The target is the CRISPR-associated protein Csx16 from Pseudomonadota.

Target sequence: MTQYFISRHPGAIIWARKQGFEAVQIAHLDCALIQPGDTVMGTLPVHLAAEVCRRGARYLHLQVNIPAELRGQELDAETLEQLGACLTAFEVRRIDD

Starting minibinder: SNGPINAGNLSPKEADELADKVASYLLEKVGVSSKNKKAKEALKEIIKEWLAQDEDEEFKSEESVIKYYEKDIDEIAAMAKKHYGVDIEELKRQ

Backbone model:
């Protein structure tokens, strides 16, 4: 069982590890990697989140509200925590599957 | 135009046009003609999917997008082979 964190942002990876996740960081998800029982964390578009769930993996969505003045900046883990970053479990399914 | 680009605000048409430009650049950089239809479509589809995954990114220009994905050219080539049967190494300088 593997934990994946889909991000290029070092601060997000560090933040996730501080939450207790032993995640493998990858920049872009290839759903072929996903096995039942895996965990996938990130800000995936809905169709990929649905495919993760269809493959029997758990999807944890990274939720954080980034103020406009901070957009496009590399945010460290402390800043993400101060902005209220959290991981929320979602079960996503494409309708008409 | 080379104005700022927010990947999360691209329409399907804009994403397709941007991915086309990035795919063409990357193919030519590795010595594969951007007129190779199969190779072009494979890279374009990979880049469109990655743009969707990178929706929180802001770029200064189209050139910035190209440079961003250029860093992953080996991974893109691997994805093209794995998912589209396109072997970039075999196609180089034919």
């Amino acid at each position: 069982m593997t934990q994946y964190f889909i991000s290029r942002h070092p601060g997000a990876i560090i933040w996730a590890r501080k939450q207790g996740f032993e995640a493998v960081q990858i920049a872009h998800l290839d759903c072929a990697l996903i096995q039942p029982g895996d965990t996938v964390m990130g800000t995936l578009p809905v169709h990929l989140a649905a495919e993760v769930c269809r493959r029997g993996a758990r999807y944890l969505h990274l939720q954080v509200n980034i103020p406009a003045e901070l957009r496009g900046q590399e945010l460290d883990a402390e800043t993400l925590e101060q902005l209220g970053a959290c991981l929320t479990a979602f079960e996503v399914r494409r309708i008409d599957d | 135009s080379n104005g700022p680009i927010n990947a999360g605000n691209l329409s399907p048409k804009e994403a397709d046009e941007l991915a086309d430009k990035v795919a063409s650049y990357l193919l030519e950089k590795v010595g594969v003609s951007s007129k190779n239809k199969k190779a072009k479509e494979a890279l374009k589809e990979i880049i469109k999917e990655w743009l969707a995954q990178d929706e929180d990114e802001e770029f200064k220009s189209e050139e910035s997008v190209i440079k961003y994905y250029e860093k992953d050219i080996d991974e893109i080539a691997a994805m093209a082979k794995k998912h589209y049967g396109v072997d970039i190494e075999e196609l180089k300088r034919q």

All structures and binding effects described here came from computational prediction, not from experiments.

## Trial 1: W50F+E58V

In the starting binder, the first reference, Trp50 in helix 2 lay against target His28, and Glu58 in the following loop formed a salt bridge with target Arg71. Swapping in W50F+E58V left predicted binding about the same, so neither mutation was kept. Phe50 still rested on His28, while Val58 made no lasting contact. A smaller aromatic ring apparently sufficed, and the salt bridge seemed dispensable.

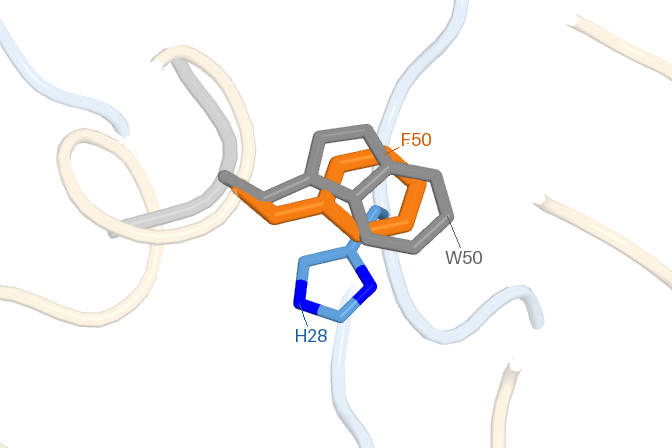
W50F beside target His28, with the old side chain in gray, the new one in orange and the target in blue. Dashes in these pictures mark polar contacts in a single prediction; the discussion ignores those that don't recur across predictions.

## Trial 2: E55F+S64D

The binder's loop residue Glu55 only grazed target Thr43, and Ser64 in helix 3 had no regular partner on the target. With E55F+S64D built in, the binder was predicted to hold more tightly, and it became the reference. Phe55 settled against target Thr43 and Pro45, while Asp64 stayed clear of the interface. A ring plausibly suited this uncharged patch better than a carboxylate, though the two mutations were not tested separately.

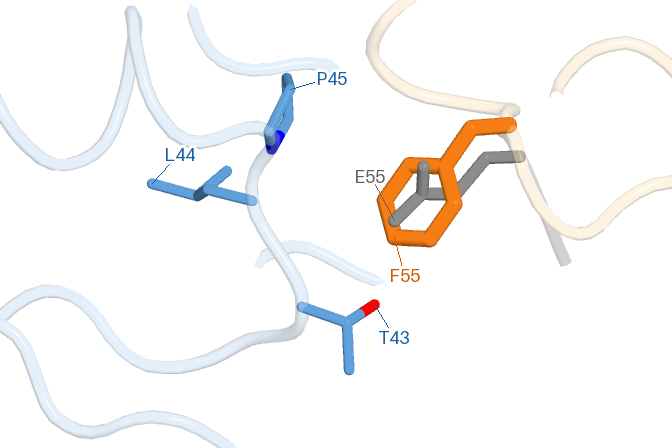
E55F with target Thr43, Leu44 and Pro45.

## Trial 3: E58V+Y68H+E75Y

Binder Glu58 now had no stable contact. In helix 3, Tyr68 leaned on target Arg8 and hydrogen-bonded to it, while Glu75 brushed target His28. Adding E58V+Y68H+E75Y made modelled binding far weaker, and the set was dropped. Val58 touched Arg71 and Tyr75 bonded to the His28 backbone, but His68 lacked the hydrogen bond to Arg8. Binder Lys71 also sat near that arginine, and binder His83 stopped packing against target Asp30. Charge repulsion and lost contacts may have outweighed the gains.

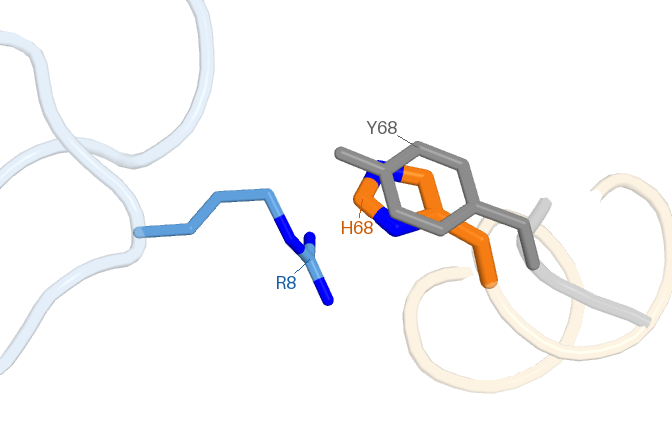
Y68H with target Arg8.

## Trial 4: W50F+Y68H

This pair revisited binder Trp50, which rested on target His28, and Tyr68, which packed and hydrogen-bonded with target Arg8. For the W50F+Y68H variant, expected binding was weaker than the reference's, so it was set aside. Both new side chains preserved the old interactions, leaving the decline unexplained by the contacts.

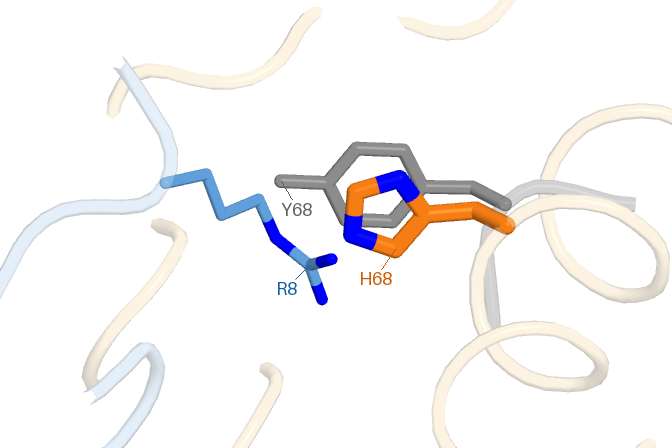
Y68H next to target Arg8.

## Trial 5: W50F+A52E+M79Y

In helix 2 of the binder, Trp50 lay on target His28 and Ala52 just reached target Pro45 and His47. Met79 in helix 3 lay against target Asp30. Variant W50F+A52E+M79Y was predicted to enhance affinity and became the reference. Phe50 and Tyr79 kept their predecessors' partners. Glu52 hydrogen-bonded to His47, while binder Glu49 lost its own bond to that histidine and its contact with target Leu48. Glu52 may have been the better-placed partner, but no single mutation could be credited.

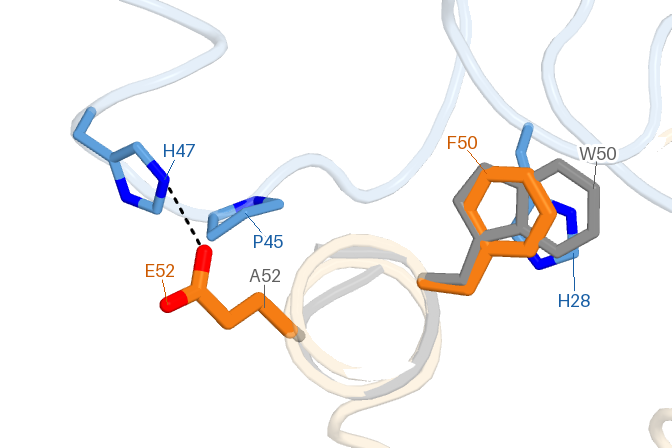
A52E and W50F with target His28, Pro45 and His47.

## Trial 6: E75R+K82R

In helix 3, binder Glu75 now packed and hydrogen-bonded with target His28, and Lys82 formed a salt bridge with target Asp30. Swapping in E75R+K82R gave a weaker binder in the prediction, and the reference stood. Arg82 kept the bridge and reached target Leu33, but Arg75 left His28 for Ile26. Target Arg8 lost its polar links to binder Tyr68 and Asp72, pairing with Glu57 instead. Extra positive charge near His28 and Arg8 may have unsettled this network.

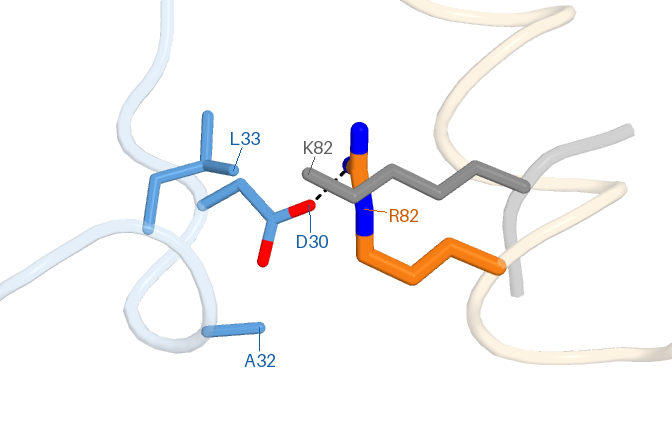
K82R with target Asp30, Ala32 and Leu33.

## Trial 7: F50L

Binder Phe50 presented its aromatic ring to target His28. With F50L engineered in, the binder was modelled as a much looser partner, and the mutation was discarded. Leu50 still touched His28, but binder Asp54 no longer packed against it, and Glu52 drew closer to target His47. Since tryptophan and phenylalanine had both served, the position probably needed a broad, flat ring, with hydrophobicity alone being insufficient.

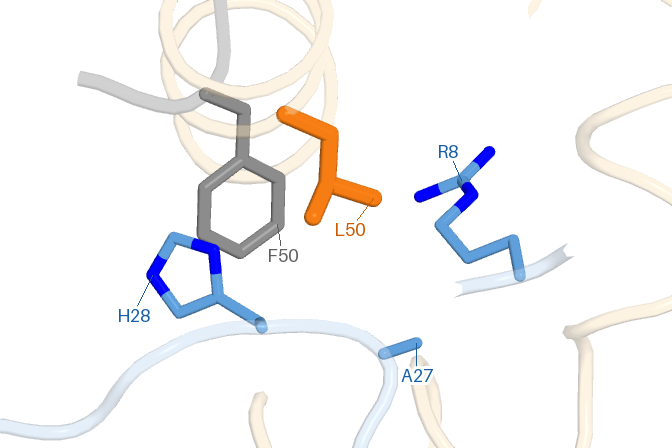
F50L with target Arg8, Ala27 and His28.

## Trial 8: D54Y

Binder Asp54, at the end of helix 2, touched target His28 and hydrogen-bonded to it. Adding D54Y weakened predicted binding, so Asp54 stayed. The tyrosine kept a bond to His28 and also reached target Ser7, Arg8 and the Ala27 backbone. However, the binder shifted position, and Arg8 traded its polar links to binder Tyr68 and Asp72 for contacts with Glu57 and Phe59. The ring was probably too bulky for the original fit, despite its added contacts.

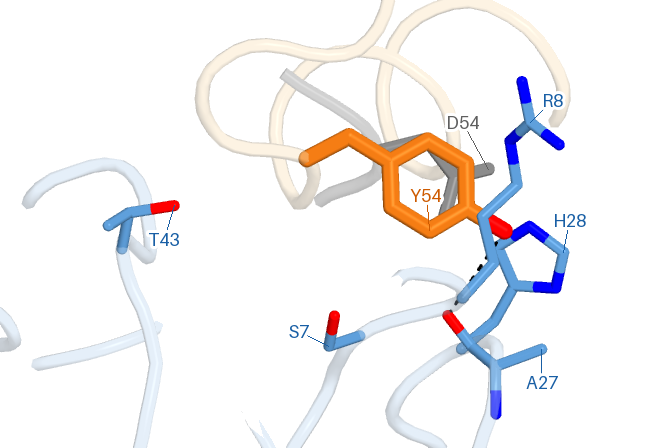
D54Y with target Ser7, Arg8, Ala27, His28 and Thr43, the old binder overlaid on the new pose.

## Trial 9: Q53N

Binder Gln53 in helix 2 nestled against target His28, Leu29 and Leu48 and hydrogen-bonded to the Leu29 backbone. For the Q53N variant, expected binding fell far below the reference's, and it was rejected. The binder could no longer be placed reliably on the target. Asparagine has the same amide on a chain one carbon shorter, which suggested that reach mattered: a backbone partner cannot easily move to meet a shorter side chain.

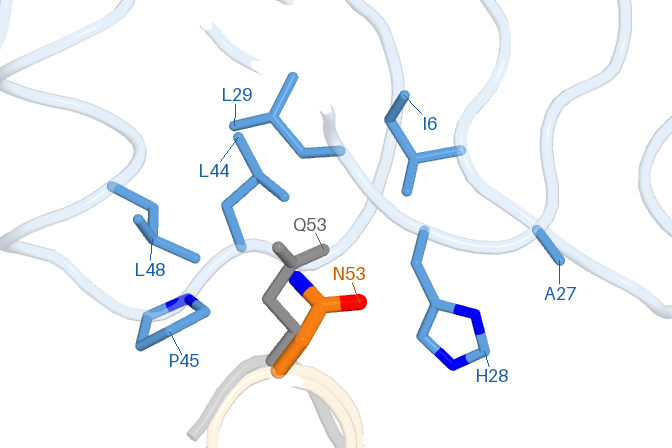
Q53N with target Ile6, Ala27, His28, Leu29, Leu44, Pro45 and Leu48.

## Trial 10: E75Y

Binder Glu75 sat against target His28 and formed a hydrogen bond with it. Variant E75Y was computed to raise affinity and became the reference. Tyr75 packed on His28 and bonded to its backbone. Elsewhere, binder Asp56 and Asp72 gained hydrogen bonds to target Thr43 and His28, respectively, and Glu57 moved against target His9, although Tyr68 lost its bond to Arg8. Tyrosine likely helped by combining a packing surface with a far-reaching hydroxyl. Its presence in trial 3 showed how companion mutations or a different background can mask a useful change.

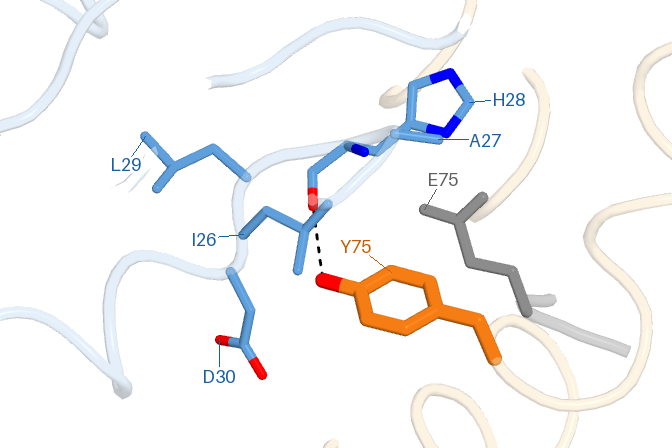
E75Y with target Ile26, Ala27, His28, Leu29 and Asp30.

## Trial 11: Q53G+E58T+Y79K

Binder Gln53 engaged target His28, Leu29 and Leu48, Glu58 skimmed target Arg71 and Gly72, and Tyr79 covered target Asp30. Swapping in Q53G+E58T+Y79K produced a far weaker predicted binder, which was not kept. No dependable binding arrangement emerged. Given trial 9, Q53G was the likeliest cause, since glycine removes the side chain and also destabilizes helices, but the other mutations may have contributed.

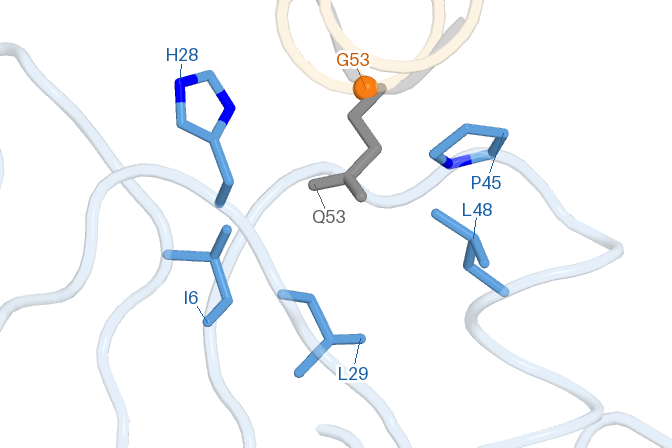
Q53G with target Ile6, His28, Leu29, Pro45 and Leu48.

## Trial 12: E58Q+Y75T

Binder Glu58 lay at the fringe of target Arg71 and Gly72, while Tyr75 packed on target His28 and bonded to its backbone. With E58Q+Y75T introduced, the modelled grip was much looser, and the reference was retained. Neither new residue held a contact. The gains at binder Asp56, Glu57 and Asp72 from trial 10 vanished, and Tyr68 regained its bond to target Arg8. Threonine was probably too short to replace tyrosine, although E58Q could not be cleared.

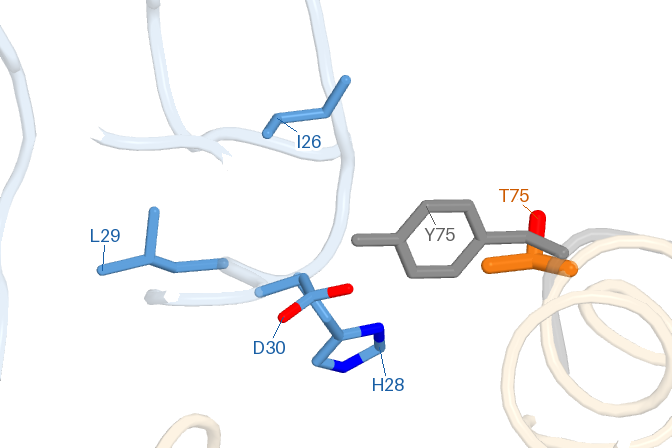
Y75T with target Ile26, His28, Leu29 and Asp30.

## Trial 13: F59K

Phe59, in the binder's loop, made only glancing contact with target Arg8. Adding F59K sharply weakened predicted binding, so it was discarded. Lys59 found no target partner, and binder Phe55, Asp56 and Glu57 lost interactions with target Pro45, Thr43 and His9, respectively. Phe59 may have braced the loop, holding its neighbours in position while contributing little contact itself.

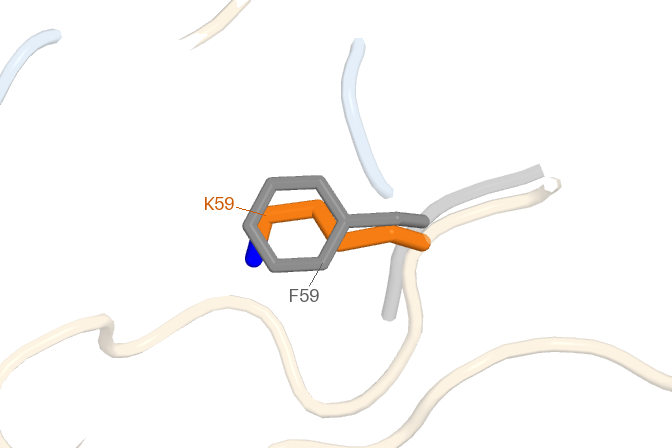
F59K, with the old binder overlaid on the new pose and no target residue near enough to be drawn.

## Trial 14: F55Y+Y68H

Binder Phe55 lay across target Thr43, Leu44 and Pro45. Tyr68 touched target Arg8 and His28, hydrogen-bonding to the latter. For the F55Y+Y68H variant, expected binding was stronger, and it became the reference. Tyr55 kept the packing and added a hydrogen bond to the Thr43 backbone, while His68 preserved its predecessor's contacts. The new hydroxyl was the most plausible source of the gain, but this pair did not isolate it. Y68H, previously seen only in variants predicted to be weaker, was at least tolerated here.

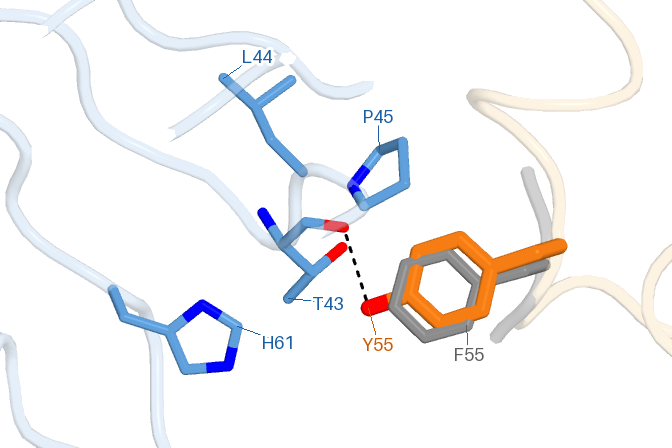
F55Y with target Thr43, Leu44, Pro45 and His61.

## Trial 15: E52A+Q53V+K82R

Binder Glu52 hydrogen-bonded to target His47, Gln53 held the target's Leu29 backbone and nearby side chains, and Lys82 paired with target Asp30. Variant E52A+Q53V+K82R was predicted to lower affinity severely and was dropped. Its placement on the target was uncertain. Ala52 and Arg82 had each appeared in well-defined complexes, so suspicion fell mainly on Val53, which is short, branched and unable to form a side-chain hydrogen bond.

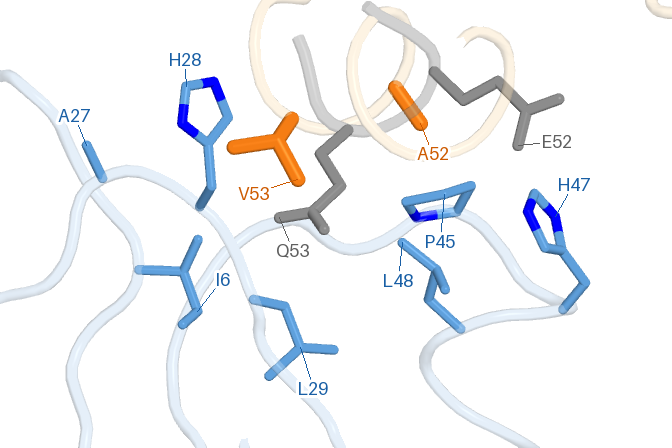
Q53V and E52A with target Ile6, Ala27, His28, Leu29, Pro45, His47 and Leu48.

## Trial 16: F50N+Y55L+H83N

Binder Phe50 rested on target His28, Tyr55 covered target Thr43 through Pro45, and His83 in helix 3 packed and hydrogen-bonded with target Asp30. Swapping in F50N+Y55L+H83N left a far weaker binder by prediction, and none of the mutations was kept. No trustworthy complex was obtained. Losing rings at three separate patches probably removed too much packing, though the share of each was unknown.

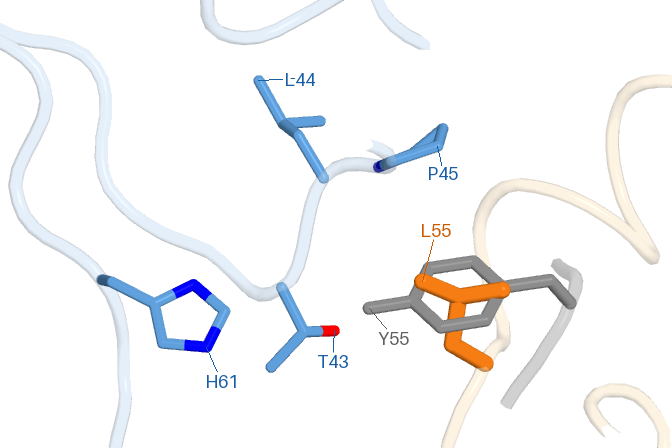
Y55L with target Thr43, Leu44, Pro45 and His61.

## Trial 17: E57D

The binder's loop residue Glu57 lay against target Arg8 and His9, forming a salt bridge with the first and a hydrogen bond with the second. With E57D built in, the binder was modelled as an essentially unchanged partner, and the reference stayed. Asp57 kept both polar interactions without the packing, and binder Asp54 no longer packed against target His28. The carboxylate apparently mattered more than the length of the chain carrying it.

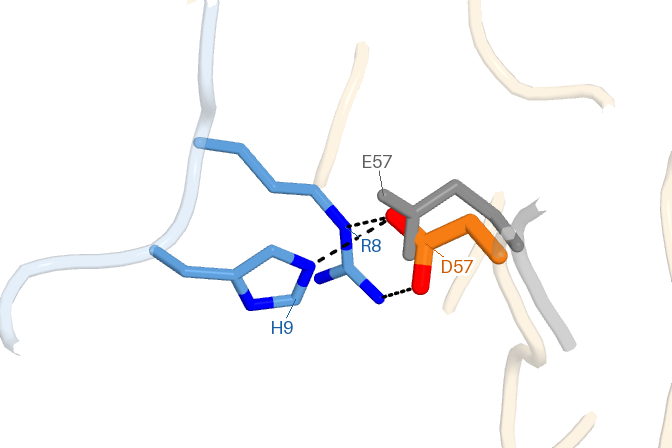
E57D with target Arg8 and His9.

## What the predictions favored

The best design was the trial 14 variant, carrying W50F+A52E+E55Y+S64D+Y68H+E75Y+M79Y relative to the start. It was predicted to bind far better than the starting binder, with a confidently modelled interface.

Final sequence: SNGPINAGNLSPKEADELADKVASYLLEKVGVSSKNKKAKEALKEIIKEFLEQDYDEEFKSEEDVIKHYEKDIDYIAAYAKKHYGVDIEELKRQ

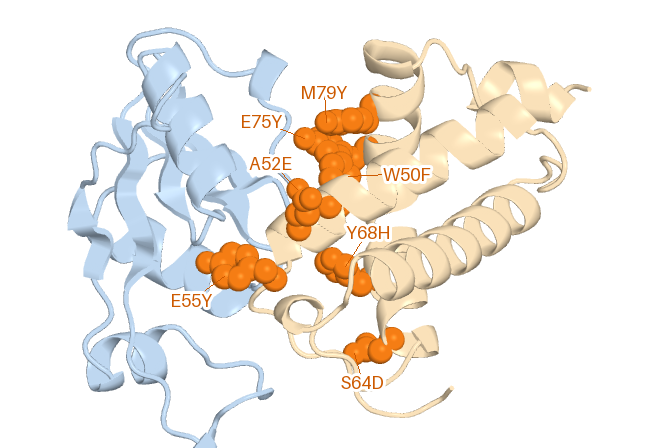
The final complex, with the target in pale blue, the binder in pale orange and the side chains that differ from the start as orange spheres.

Target His28 was the hub, surrounded by binder Phe50, Gln53, Asp54, His68, Tyr69, Asp72 and Tyr75. Here the predictions favored an aromatic ring at 50, glutamine at 53 to reach the target's Leu29 backbone, a compact aspartate at 54, and tyrosine at 75, which ended up bonding to the backbone of both His28 and Asp30.

Around that hub, the favored designs placed an aromatic residue, most recently tyrosine, at binder position 55 over target Thr43 through Pro45, with Asp56 bonding to Thr43. Either acidic residue at 57 served target Arg8 and His9. Binder Glu52 met target His47, and Tyr79, Lys82 and His83 enclosed target Asp30, though these positions were never tested singly.

The predictions argued against replacing binder Gln53 with anything shorter, removing the ring at 50, adding bulk at 54 or putting lysine in place of Phe59. Arginine or threonine at 75 also looked unfavorable, although each was tried only alongside another mutation.